A phenylalanine on a beta strand, just ahead of a helix, was the landmark of this site on a helix-turn-helix domain-containing protein from a Deltaproteobacteria bacterium. The binder was a nanobody, numbered here straight along the chain rather than by an antibody scheme.

Target: MKSVKRKCSRCGDPGLHLKKRPAIRTVAGHSFKASIPAQVCDSCGAVYFNGPALGNFDLAVANKLARAGISDGEAIKFMRKAVGLPAVTLAELLDTSPETVSRWERGVSHIDRAAFAILAGIVMEKADHRSDTLERLRALRHPARLGQMVQIDA

Starting nanobody: QVQLAESGGGLVQAGGSLRLSCAASGRTDGIFLMGWFRQAPGKERDFVAGINLNRGSTYYADSVKGRFTITRDNYKNTLYLQMDSLKPEDTAVYYCKGVARGPSAGEYYYVWGQGTLVTVSS

Modelled complex:
């Protein structure tokens, strides 16, 4: 892969080099580490991670938390952000209020088991490049009508 | 994360003009640097123009100074590149790049758009 030469946005010097650098996430008392592609400045040491790669790392962390059933408020917030859902959007999908989502994420109230299972499912599916649960939740806002006779191929 | 989408590429005669757009979406409040790069066939991706969104400073490659102008809209979610007096050697895929603050303190990340093709015919 060819390097892209750019001035460091922190110090102005040319000399960004493509390297892999460690990124760490600590969520709900658990730490996760990965080696992520980055542009690194030799002069000042600034690290600019590849955005999509960093996002994939965050999703992998969220997937580990989801599969382990970690439902602490910090973990809920991390999972939501990792799948790219604003809090108001998650609230709409779950037919609840943004204030309820906020209370879950701040640890003021505990997320109910069904809501957690849905969020964890969205995370696990996205990590597997699927969006079945999310698509179904969106469809519930605008349910389709079925005809009186529907042909089924069995 | 921030996503970038370029538009405005196409076929144009030498001496003509085009305006490229780069729309930023997602968590755009962390973006502090944006710019345009281009890649001609068989060559590396080269810097064209950049803007520091906090200071408003603009930067241009020598090959495009006086012909290209980088600007942003009043709401700072769309970056433009006005390309005037186009030459056949300006033919390339043009990419938008953004640099933003990451989720952790002290982390930065970059994203590329998908690119838009500009062809300048003689």
């Amino acid at each position: 892969m060819k390097s892209v030469k750019r001035k460091c946005s922190r110090c102005g010097d040319p000399g960004l080099h493509l390297k892999k650098r460690p990124a760490i996430r600590t969520v709900a008392g658990h730490s996760f580490k990965a080696s992520i592609p980055a542009q690194v400045c030799d002069s000042c040491g600034a690290v600019y991670f590849n955005g999509p790669a960093l996002g994939n790392f965050d999703l992998a962390v969220a997937n580990k938390l989801a599969r382990a059933g970690i439902s602490d408020g910090e973990a809920i917030k991390f999972m939501r952000k990792a799948v790219g859902l604003p809090a108001v959007t998650l609230a709409e999908l779950l037919d609840t209020s943004p204030e309820t989502v906020s209370r879950w994420e701040r640890g003021v109230s505990h997320i109910d088991r069904a809501a957690f299972a849905i969020l964890a499912g969205i995370v696990m599916e996205k990590a597997d490049h699927r969006s079945d649960t999310l698509e179904r939740l969106r469809a519930l806002r605008h349910p389709a009508r079925l005809g009186q006779m529907v042909q089924i191929d069995a | 994360q921030v996503q970038l989408a370029e538009s405005g590429g196409g076929l144009v005669q030498a001496g003509g003009s085009l305006r490229l757009s780069c729309a930023a979406s997602g968590r755009t409040d962390g973006i502090f640097l944006m710019g345009w790069f281009r890649q001609a066939p068989g060559k590396e991706r080269d810097f064209v123009a950049g803007i520091n969104l906090n200071r408003g400073s603009t930067y241009y490659a020598d090959s495009v100074k006086g012909r290209f102008t980088i600007t942003r809209d009043n709401y700072k979610n769309t970056l433009y590149l006005q390309m005037d007096s186009l030459k056949p050697e300006d033919t390339a895929v043009y990419y938008c790049k953004g640099v933003a603050r990451g989720p952790s303190a002290g982390e930065y990340y970059y994203v590329w758009g998908q690119g838009t093709l500009v062809t300048v015919s003689s």

All structures and binding changes here were computed, and none was checked by measurement. At the start, the binder's CDR3 lay along the strand carrying that phenylalanine, Phe49. Each variant was built on the best design so far, the incumbent, and compared with it.

With Tyr109 changed to Glu in CDR3, the nanobody was predicted to perform far worse than the incumbent. The tyrosine had rested on the target's Phe49 and Gly51, and the variant gave no reliable pose. A carboxylate was probably a poor replacement for a ring on that nonpolar patch.

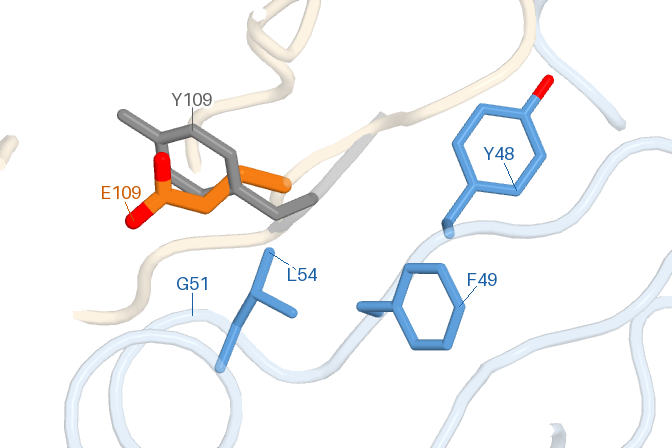
Tyr109 to Glu on the earlier pose near target Phe49 and Gly51, with the old side chain gray, the new one orange and target residues blue. Each close-up shows one of several predicted models, with close polar atoms joined by dashes; only those that persist from model to model count as bonds in the text.

Tyr110 to Arg with Val111 to Phe, both in CDR3, greatly destabilized the modelled complex. Tyr110 had packed against the target's Gln39, Tyr48, Phe49 and Asn50, with backbone hydrogen bonds to Phe49 and Gly51, while Val111 only grazed Gly51 and Pro52. No convincing pose emerged, and this pair alone could not apportion the blame.

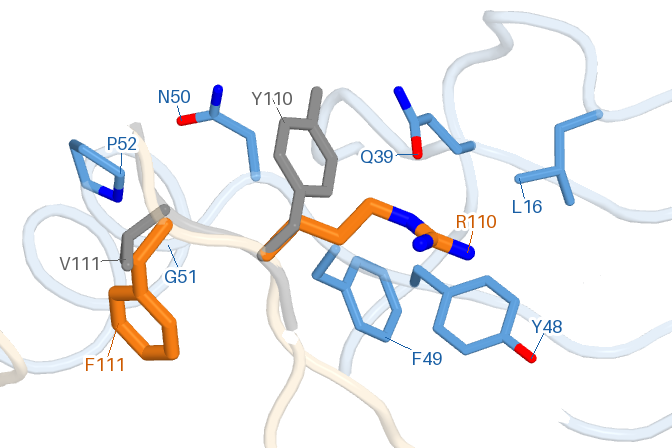
Tyr110 to Arg and Val111 to Phe on the earlier pose, near target Gln39 and Tyr48 through Pro52.

Following Ser104 to Glu and Tyr108 to Gln in CDR3, predicted binding was impaired. Serine's hydrogen bond to the target's Arg25 gave way to simple packing. Gln108 kept the contact with Tyr48 and the backbone bond to Phe49, though perhaps less snugly than a ring. Either substitution could have been responsible.

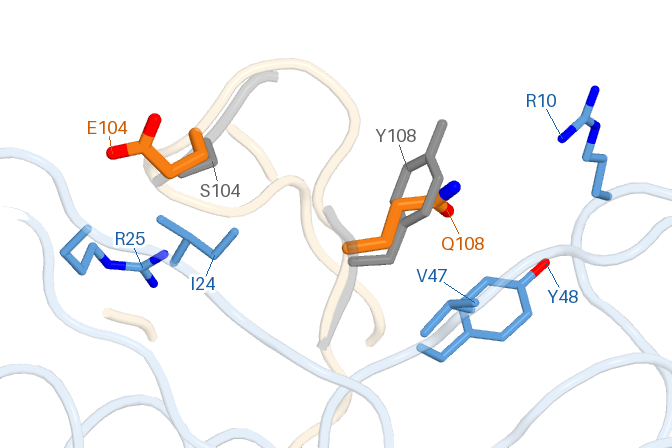
Ser104 to Glu and Tyr108 to Gln, with target Arg25, Val47 and Tyr48.

Ser104 to Asp alone was predicted to be strongly affinity-lowering. It turned the hydrogen bond with the target's Arg25 into a salt bridge, so the contacts did not explain the loss. An attractive charge pair was no guarantee of a better design.

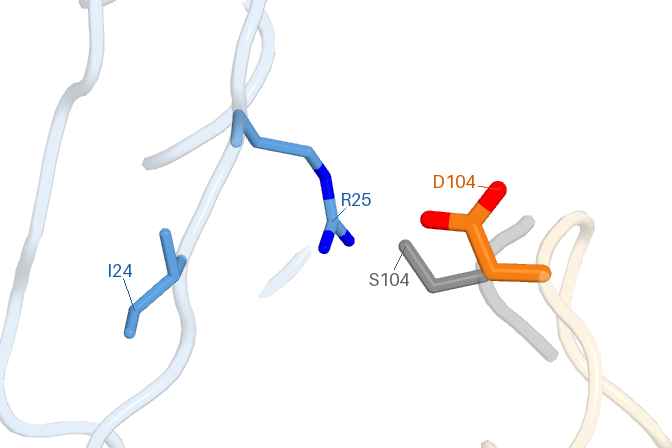
Ser104 to Asp beside target Ile24 and Arg25.

The form with Ser57 to Ala in CDR2 and Pro103 to Glu in CDR3 performed on a par with the incumbent in the prediction, and was not kept. Position 57 made no lasting contact either way. Pro103 had brushed the target's Arg25, Leu54 and Asp58, whereas Glu103 formed a salt bridge with Lys81. The binder's Glu107 also gained packing on Leu54, but its Phe37 lost the target's Arg6, so gains and losses may have cancelled.

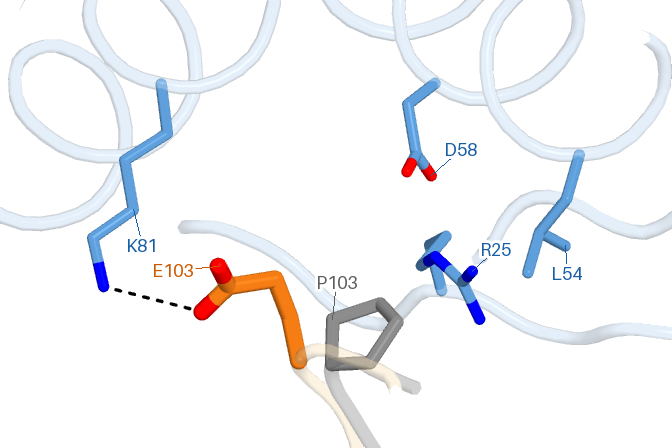
Pro103 to Glu with target Arg25, Leu54, Asp58 and Lys81.

Arg27 to Asn in CDR1, together with Tyr109 to Asn, destabilized the computed complex. Arg27 had only skimmed the target's Lys81, while Tyr109 had covered Phe49 and Gly51. Neither asparagine held a contact, and the nanobody docked differently. Losing the ring seemed the likelier cause, although it was not isolated.

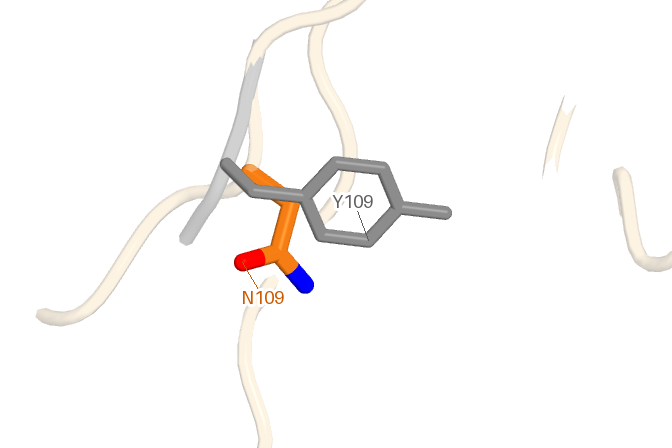
Tyr109 to Asn, with the old binder laid onto the new pose and no target residue close enough to draw.

After Ser104 to Pro, modelled binding was severely impaired, with no dependable pose. Proline lacks the hydroxyl that could bond to the target's Arg25, and it restricts the backbone. Alongside the acidic replacements, this suggested that the loop suited a small, neutral, adaptable residue here.

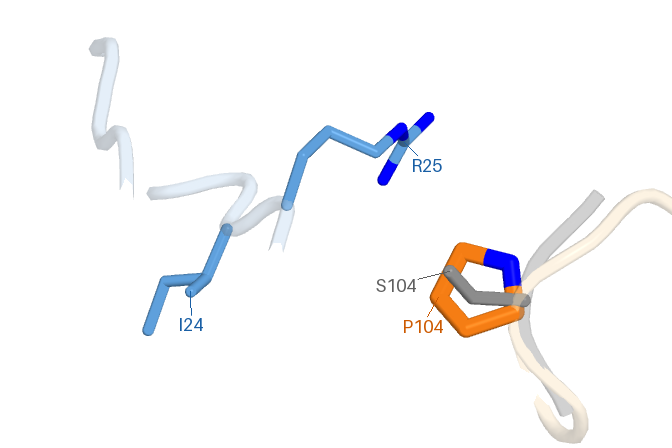
Ser104 to Pro on the earlier pose, beside target Ile24 and Arg25.

Tyr110 to Arg on its own came out as sharply affinity-lowering in the calculation. The nanobody adopted another pose, where Arg110 made a salt bridge with the target's Asp13 and a hydrogen bond to the Gly15 backbone. These apparently could not replace the tyrosine's packing and backbone bonds along the strand. This substitution was thus enough for a large loss without Val111 to Phe.

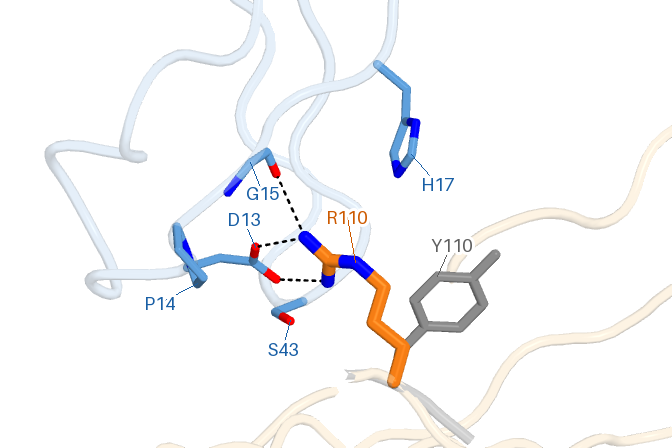
Tyr110 to Arg near target Asp13 and Gly15, with the old binder laid onto the new pose.

The form with Arg27 to Glu and Asp29 to Ser in CDR1 was predicted to perform better than the incumbent, and replaced it. Neither new residue made a steady contact, so direct interactions did not account for the gain. Removing a positive charge near the target's Lys81 may have helped, but the two substitutions were not separated.

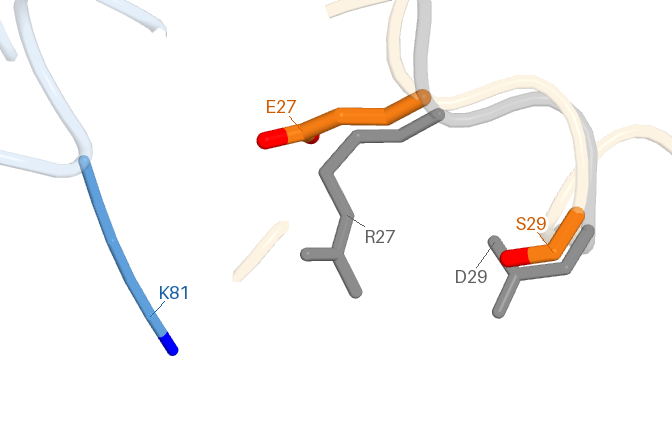
Arg27 to Glu and Asp29 to Ser, with target Lys81.

Val99 to Met with Tyr110 to Thr, both in CDR3, heavily destabilized the predicted complex, leaving no credible pose. Val99 had packed on the target's Tyr48, and Tyr110 in this incumbent also hydrogen-bonded to Asn50. Threonine offered a hydroxyl without the ring's reach, and methionine may have crowded Tyr48.

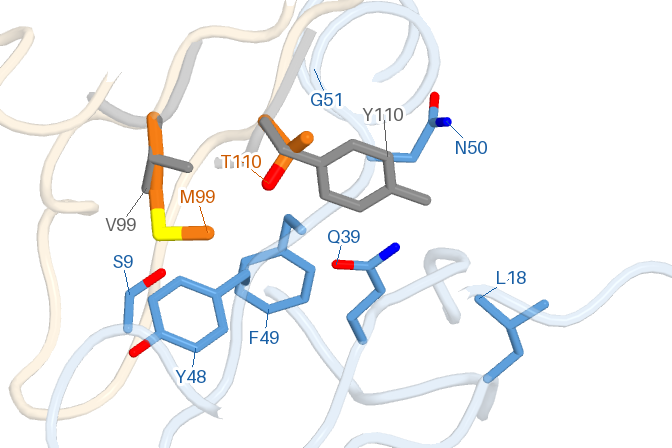
Val99 to Met and Tyr110 to Thr on the earlier pose, near target Gln39, Tyr48, Phe49 and Asn50.

Following Tyr110 to Asn alone, computed binding was badly impaired, and the pose was uncertain. Asparagine can hydrogen-bond, but is too short to span the target's Gln39, Tyr48, Phe49 and Asn50. With arginine also unsuccessful, the position appeared to need a broad aromatic face.

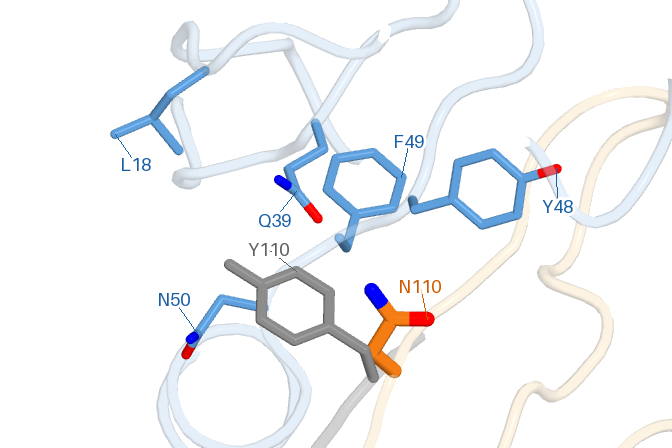
Tyr110 to Asn with target Leu18, Gln39, Tyr48, Phe49 and Asn50.

Pro103 to His with Tyr108 to Arg was predicted to be strongly affinity-lowering, and gave no trustworthy pose. The proline had made only light contacts, whereas Tyr108 had packed on the target's Tyr48 and paired with the Phe49 backbone. Both substitutions could add positive charge near the target's Arg10 and Arg25, a plausible but untested explanation.

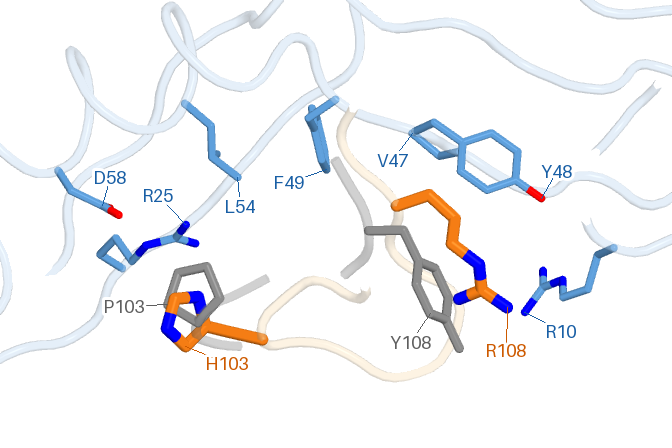
Pro103 to His and Tyr108 to Arg on the earlier pose, near target Arg10, Arg25 and Tyr48.

The Tyr109 to Phe form performed worse than the incumbent in the model. The ring still covered the target's Phe49 and Gly51 and now reached Leu54, but the pose shifted, and the binder's Gln1 lost its packing and hydrogen bond at Gly51. The tyrosine hydroxyl may have helped position the loop, despite having no identified partner on the target.

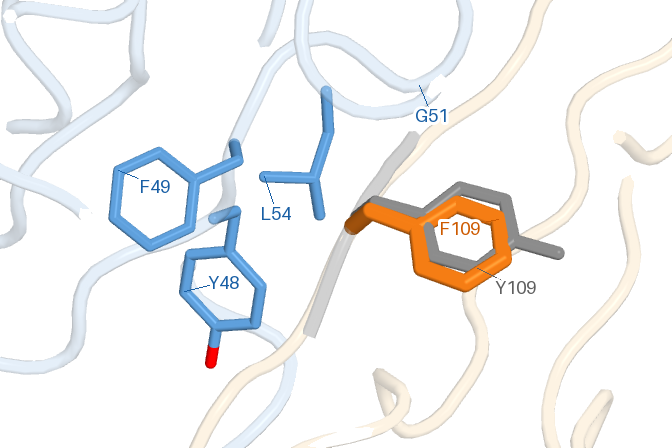
Tyr109 to Phe with target Tyr48, Phe49, Gly51 and Leu54.

Val99 to Ser with Tyr108 to Phe greatly destabilized the modelled complex, and no pose could be relied on. Both original residues had packed on the target's Tyr48. Serine gave up nonpolar surface and phenylalanine gave up a hydroxyl, and either loss could have mattered.

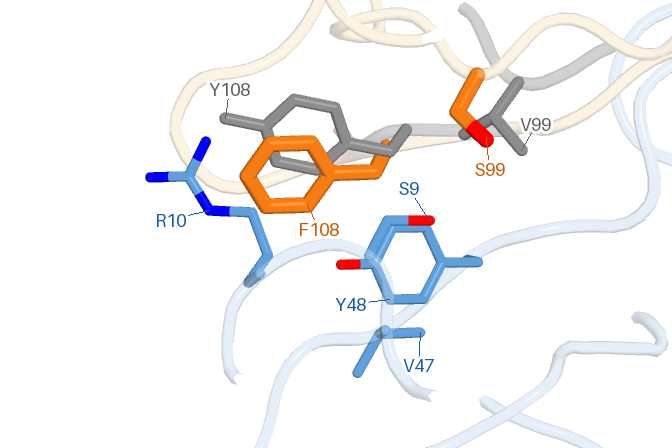
Val99 to Ser and Tyr108 to Phe near target Ser9, Arg10, Val47 and Tyr48.

After Lys97 to Tyr at the base of CDR3 and Tyr110 to Arg, predicted binding was severely impaired, with no settled pose. Lys97 had hydrogen-bonded to the target's Gln39, which Tyr110 also touched. Since Arg110 had already been very costly alone, this said little about position 97.

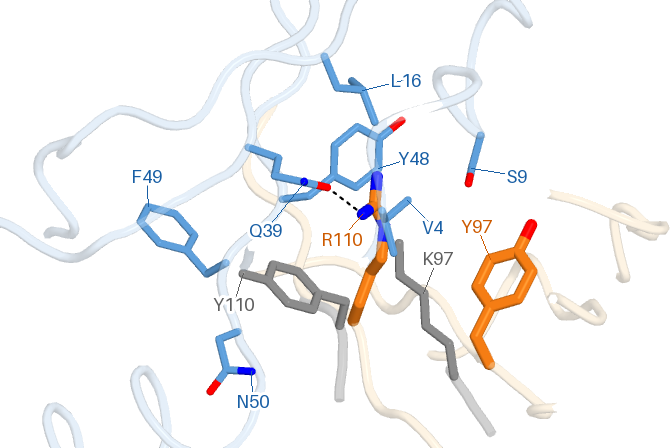
Lys97 to Tyr and Tyr110 to Arg near target Gln39, Tyr48, Phe49 and Asn50.

Glu107 to Gln in CDR3 was predicted to be affinity-enhancing, and this variant became the incumbent. It gave up a salt bridge with the target's Arg25 while keeping its packing on Phe49. The pose shifted: the binder's Pro103 settled on Arg25, its Glu27 gained packing and a salt bridge with Lys81, and its Lys97 lost the bond to Gln39. A neutral amide probably sat more comfortably against Phe49 and let the loop reseat.

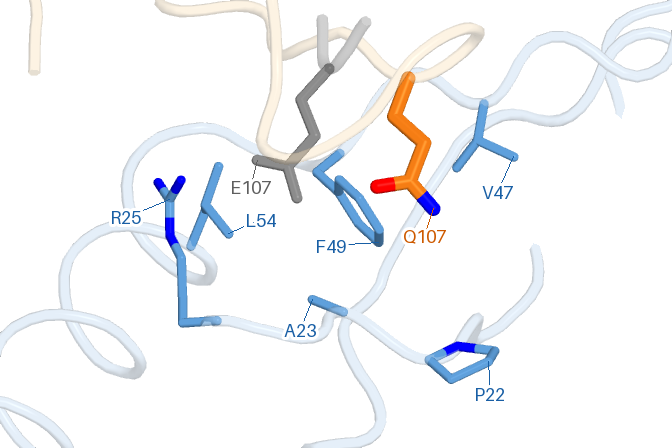
Glu107 to Gln with target Arg25, Val47, Phe49 and Leu54.

The form with Phe32 to Leu and Leu33 to Ile in CDR1 outperformed the incumbent in the prediction, and was kept. Both old residues had packed on the target's Ser9. Afterward, Leu32 had no steady contact and Ile33 only brushed Ser9, so these contacts left the gain unexplained.

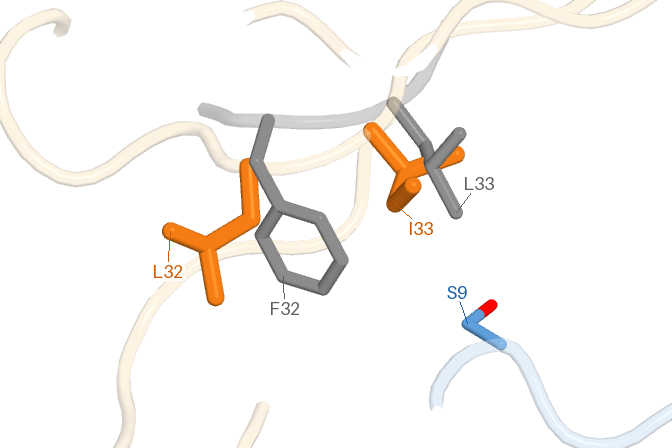
Phe32 to Leu and Leu33 to Ile beside target Ser9.

That variant was the overall best, carrying Arg27 to Glu, Asp29 to Ser, Phe32 to Leu, Leu33 to Ile and Glu107 to Gln. It was predicted to bind far better than the start, with a confidently modelled interface.

Final nanobody: QVQLAESGGGLVQAGGSLRLSCAASGETSGILIMGWFRQAPGKERDFVAGINLNRGSTYYADSVKGRFTITRDNYKNTLYLQMDSLKPEDTAVYYCKGVARGPSAGQYYYVWGQGTLVTVSS

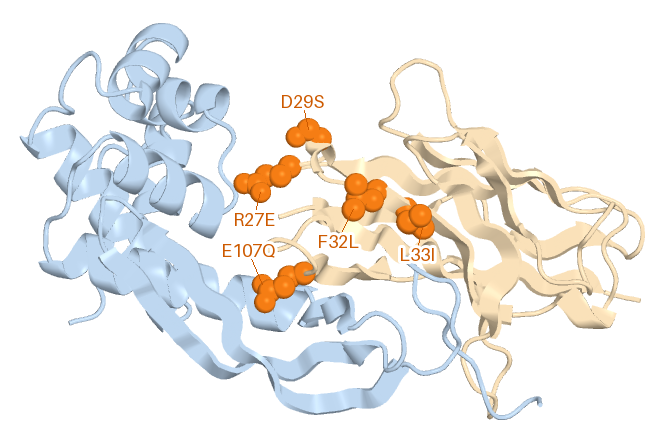
The final complex, with the target pale blue, the binder pale orange and side chains that differ from the start as orange spheres.

Overall, the predictions favored a CDR3 paired backbone to backbone with the target's Val47, Phe49 and Gly51, through the binder's Gly106, Tyr108 and Tyr110. Tyrosine was preferred at 110 and at 109, where even phenylalanine fell short. Tyr108 and Val99, which packed on the target's Tyr48, looked worth keeping, though each was only changed alongside another residue. Around that core, the models favored serine at 104, a neutral amide at 107 against Phe49 and, less certainly, an acid at 27 facing Lys81 and aliphatic residues at 32 and 33. They argued against charged or small polar replacements for the tyrosines, proline at 104, and acids at 104 or 107, even where those formed a salt bridge with the target's Arg25.